# Nanobody design against a Paenibacillaceae O-methyltransferase

The target is an O-methyltransferase from Paenibacillaceae, possibly just one domain of it.

Target sequence: MNPIPNPHPMPLSRQLDLVFREIRDELSAVSSGTLFIHIRNNTIGKFGIRHLPIIPKNGKIIPDSSPGLSQRHQDAFRLMVIEALKHRRGWTHGEIQIDFRLKQNVLHASIVFESNYNLANLLHTGKT

The site is mainly a helical face, with charged residues flanking a hydrophobic patch and a strand alongside.

Starting nanobody, numbered sequentially along the chain: EVQLQESGGGLVQAGGSLRLSCAASGRTSSIAISGWFRQAPGKEREFVAEIIFKFGKTYYADSVKGRFTISRDNAKNTVYLQMNSLKPEDTAVYYCAARTVFPFRYQYWGQGTQVTVSS

At the outset, the binder's CDR2 meets target R72, D75, L79 and I82, while CDR3 covers the area around target M80. All structures and binding changes here come from computational prediction, not from experiment. Each candidate is made from and compared with the parent, the best design so far.

1. With I33->V, the binder is predicted to bind the target less tightly. In CDR1, I33 rests against target L79, which the shorter valine hardly reaches. Binder I52 and F102 also lose target A76 and A84, respectively, although binder Y59 gains a backbone hydrogen bond to target Q71. The cost may lie in these wider adjustments. The parent stays.

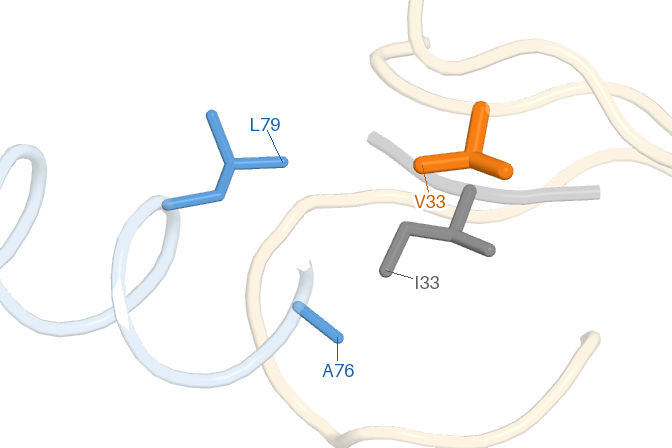
I33->V near target A76 and L79, with the old side chain gray, the new one orange and target residues blue. Here and below, any dashes link polar atoms that lie close in one sampled model; the text counts only contacts that most of the models share.

2. S30->D/Y59->N/R105->E likely favors complex formation in the model. In CDR2, N59 keeps the tyrosine's hydrogen bond to target D75 and its contact with target R72. In CDR3, R105 only grazes target H108, whereas E105 lies against target V106. Binder position 30 has no stable contact either way, and binder K54 gains target I82. No single replacement can take the credit, and all three carry forward.

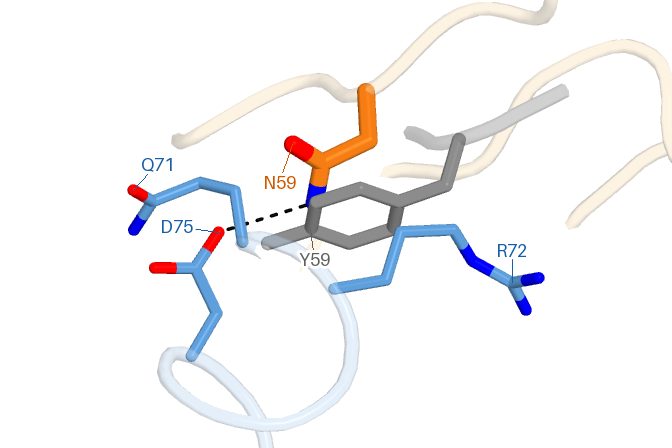
Y59->N beside target Q71, R72 and D75.

3. I'd call V101->S a predicted loser for binding the target. The CDR3 valine touches target L79, M80 and E83, while serine here keeps only L79, and binder F104 loses target A109. Giving up this coverage with nothing in return probably explains the decline. The parent is unchanged.

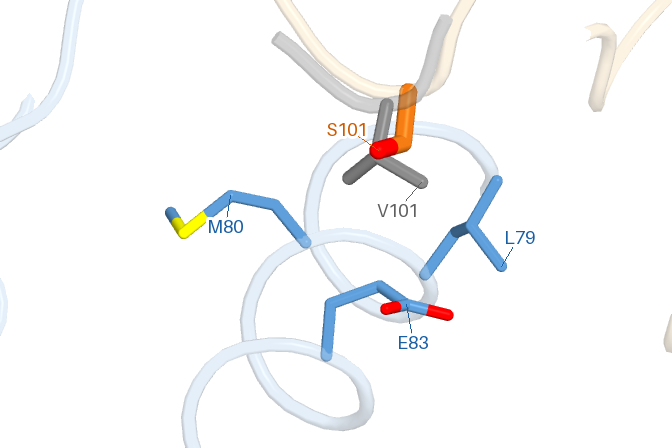
V101->S beside target L79, M80 and E83.

4. The I33->V/R99->H/P103->I variant's predicted binding falls far below the parent's. In the parent, I33 contacts target L79, while in CDR3 R99 skims target A76 and P103 has no steady partner. The candidate cannot be placed reliably on the target, so its contacts offer no explanation, and it is dropped.

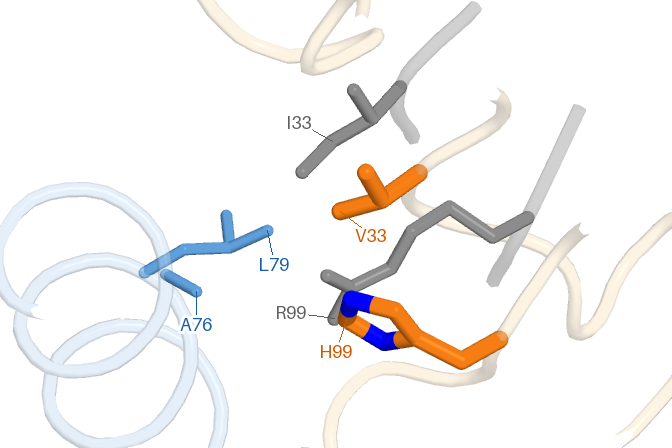
I33->V/R99->H near target A76 and L79.

5. With E50->I/F55->L/F104->Y, the binder is expected to bind far less tightly, and its placement becomes uncertain. Isoleucine cannot form E50's salt bridge to target R72. Leucine offers less surface than F55 to target R78, L79 and I82, and tyrosine adds a hydroxyl where F104 meets the nonpolar target A76, M80, L107 and A109. Any of these could hurt, and none is kept.

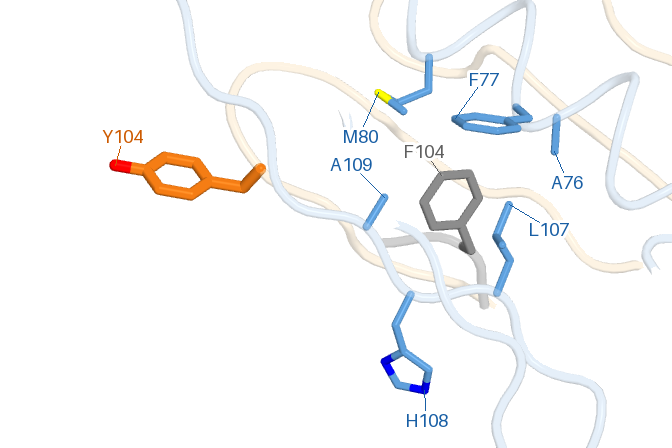
F104->Y laid onto the parent's pose, near target A76, M80, L107 and A109.

6. N59->Y/R99->H/P103->I is predicted to strongly disfavor complex formation. Binder Y59 recovers its packing against target D75, and binder F102 gains target E83 and A84, while neither H99 nor I103 in CDR3 holds a target contact. These contacts do not explain the loss. Both CDR3 replacements also occur in candidate 4, which suggests an effect on loop shape. The parent stays.

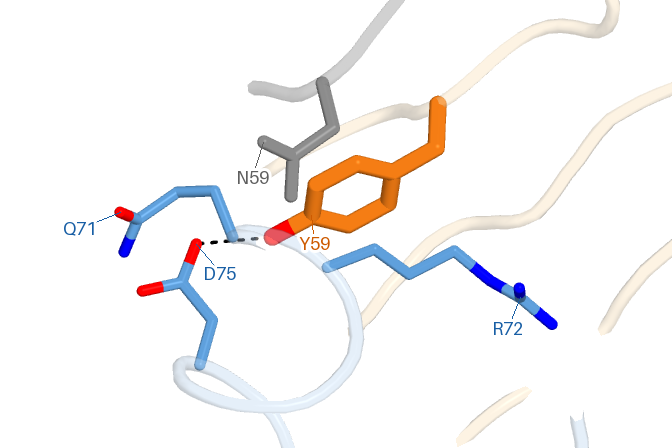
N59->Y beside target Q71, R72 and D75.

7. I'd call V101->F/F104->Y a heavy loser for predicted binding. Both replacements enlarge CDR3 side chains that already lie against target M80 and its neighbors. Crowding or a buried hydroxyl could be responsible, but the model gives no dependable arrangement to check. Neither carries forward.

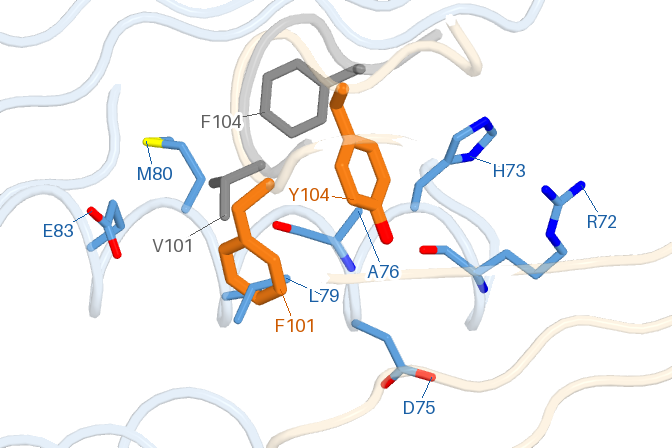
V101->F/F104->Y laid onto the parent's pose, near target A76, L79, M80 and E83.

8. The E50->Y variant's computed binding greatly underperforms the parent's, with no trustworthy placement. This lone replacement, at the start of CDR2, swaps the carboxylate paired with target R72 for a bulky neutral ring. The salt bridge probably matters, though size may contribute too. E50 stays.

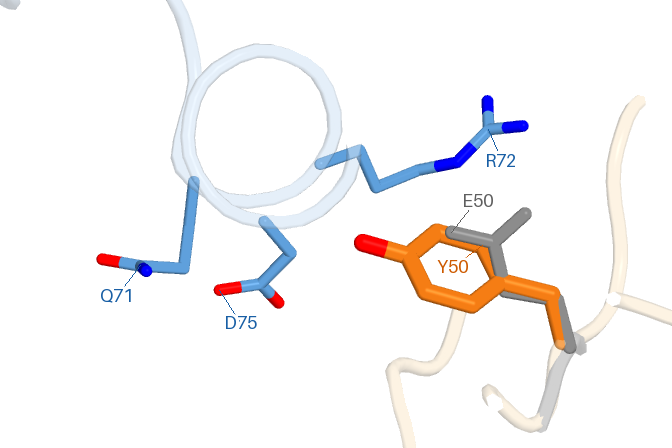
E50->Y laid onto the parent's pose, beside target Q71, R72 and D75.

9. With I33->V/F102->P, the modelled binder appears to hold the target less tightly. V33 only brushes target L79, and proline gives up F102's contact with target M80. Losing an aromatic ring against methionine is a plausible cause, as is proline's constraint on the CDR3 backbone. The pair is discarded.

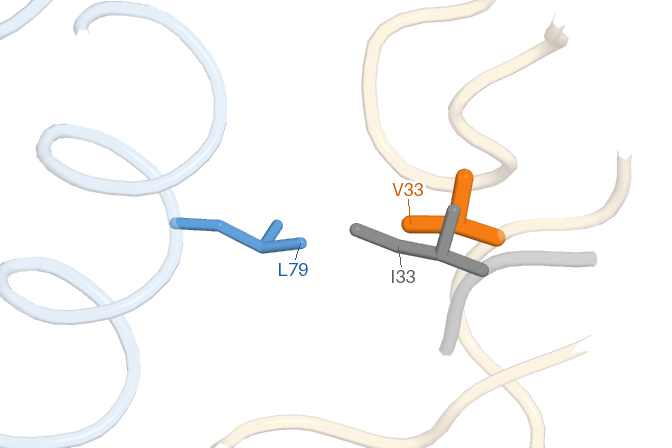
I33->V beside target L79.

10. I33->V likely favors complex formation, by this prediction, and joins the parent. Valine again scarcely reaches target L79, and binder F104 loses target A109, so the contacts do not account for the gain. The same replacement loses in candidate 1, before S30->D/Y59->N/R105->E is present. Its effect seems to depend on the surrounding sequence.

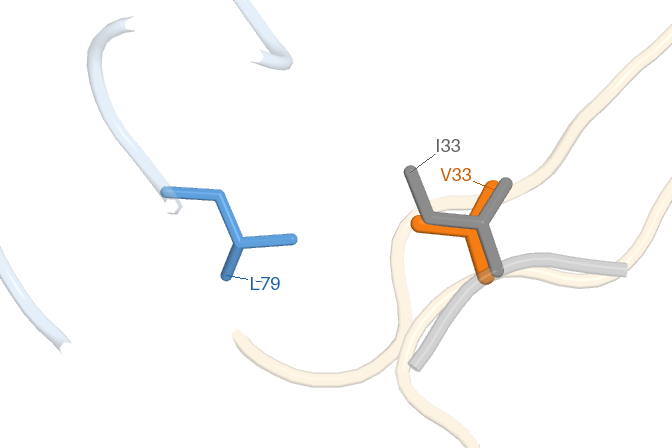
I33->V next to target L79.

11. I'd call K54->R about neutral for predicted binding. Both CDR2 side chains lie along target L79 and I82, presumably through their aliphatic stems. Arginine also brings its positive charge near target K86, with no evident net cost. The parent keeps lysine.

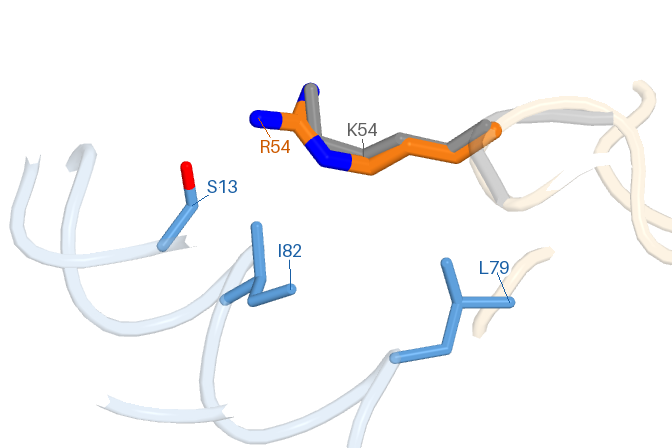
K54->R with target S13, L79 and I82.

12. The V101->S/P103->I variant's predicted binding outperforms the parent's. S101 gives up target M80 but, unlike in candidate 3, holds both L79 and E83. I103 lightly touches target M80, where proline has no steady contact. Target E83 also gains a salt bridge from binder K54 and packing from binder F102. CDR3 may settle differently with this pair, though V33 is also new since candidate 3. Both replacements carry forward.

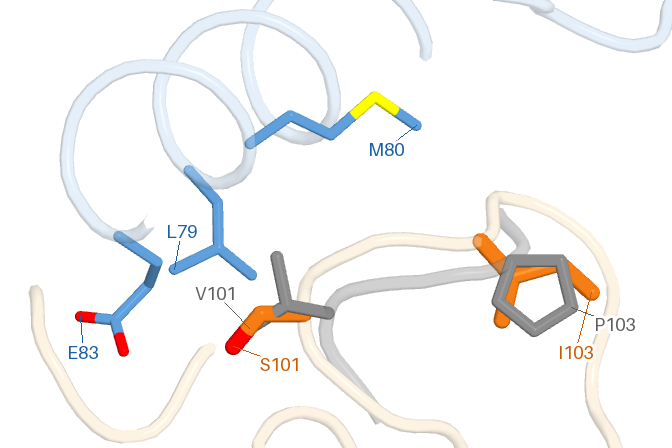
V101->S/P103->I near target L79, M80 and E83.

13. With K57->S/Y106->I, the binder is predicted to bind much less tightly. In CDR2, serine loses K57's salt bridge and only grazes target D75 and R78. In CDR3, isoleucine loses Y106's faint contact with target R72. The binder shifts, and its K54 stops packing against target E83. The missing salt bridge is the likelier cause, but it is not tested alone. The parent stays.

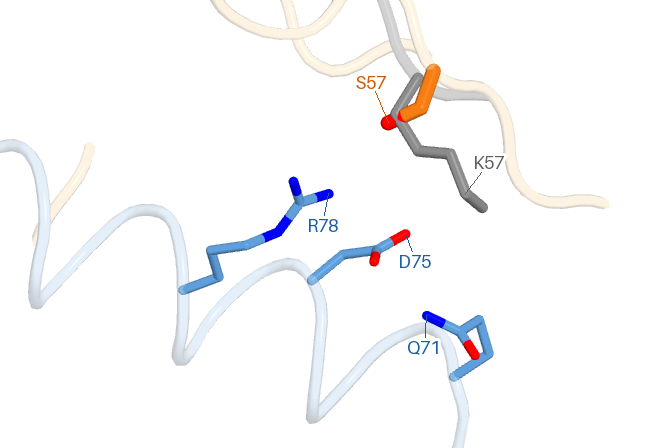
K57->S beside target Q71, D75 and R78.

14. S34->M/K54->R likely leaves modelled complex formation about unchanged. Position 34 in CDR1 has no lasting target contact as either residue. R54 loses lysine's packing against target E83 but preserves that salt bridge and the contacts with target L79 and I82, which may explain the tie. Neither replacement is adopted.

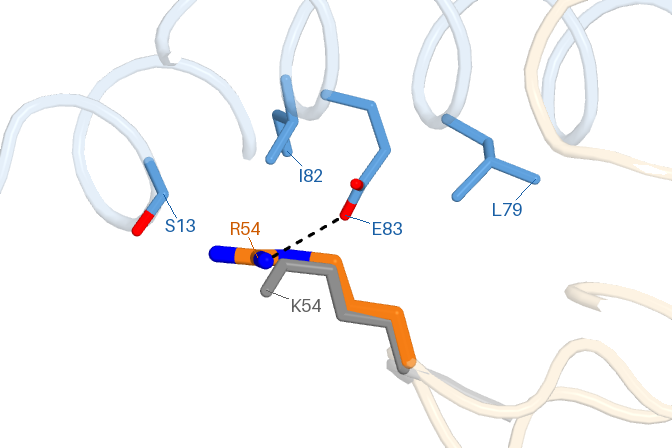
K54->R with target S13, L79, I82 and E83.

15. I'd call I52->T a major loser for predicted binding, with no reliable placement on the target. In CDR2, I52 sits against target D75 and L79. Threonine is smaller and polar, so it probably fills this space poorly. I52 stays.

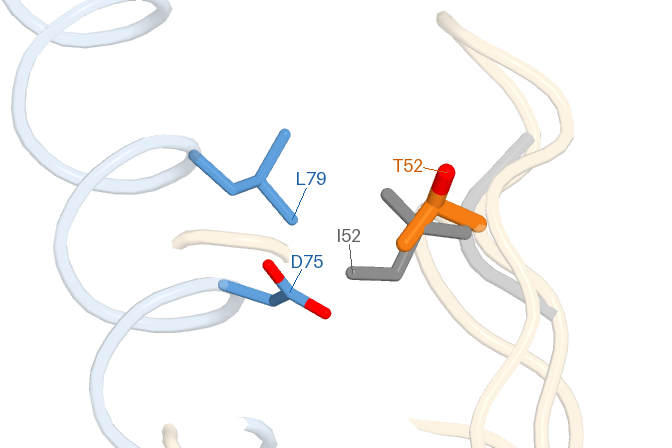
I52->T laid onto the parent's pose, beside target D75 and L79.

The best design overall is candidate 12, which carries S30->D/I33->V/Y59->N/V101->S/P103->I/R105->E. Its predicted binding is far better than the starting nanobody's, and its interface is modelled with confidence.

Final sequence: EVQLQESGGGLVQAGGSLRLSCAASGRTSDIAVSGWFRQAPGKEREFVAEIIFKFGKTNYADSVKGRFTISRDNAKNTVYLQMNSLKPEDTAVYYCAARTSFIFEYQYWGQGTQVTVSS

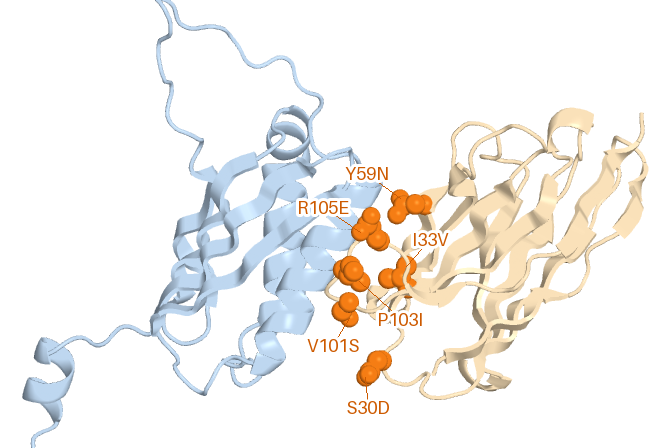
The final complex, with the target pale blue, the binder pale orange and side chains that differ from the start as orange spheres.

Against this target, the predictions favor complementary charges around a hydrophobic center. Binder E50 pairs with target R72, binder K57 with target D75, and lysine or arginine at binder 54 with target E83, while binder N59 adds a hydrogen bond to target D75. Binder I52 and F55 cover target L79, binder F102 covers target M80, and binder F104 spans the target's helix and strand.

The predictions argue against tyrosine at binder 50 and threonine at 52. Less certainly, because the evidence comes from combined replacements, they also disfavor L55, S57, H99, F101, P102 and Y104 in the binder. Binder V33 and the S101/I103 pair are favored in the settings where they are adopted, but each of these residues also appears in a losing candidate, so they are best kept together with their surrounding sequence.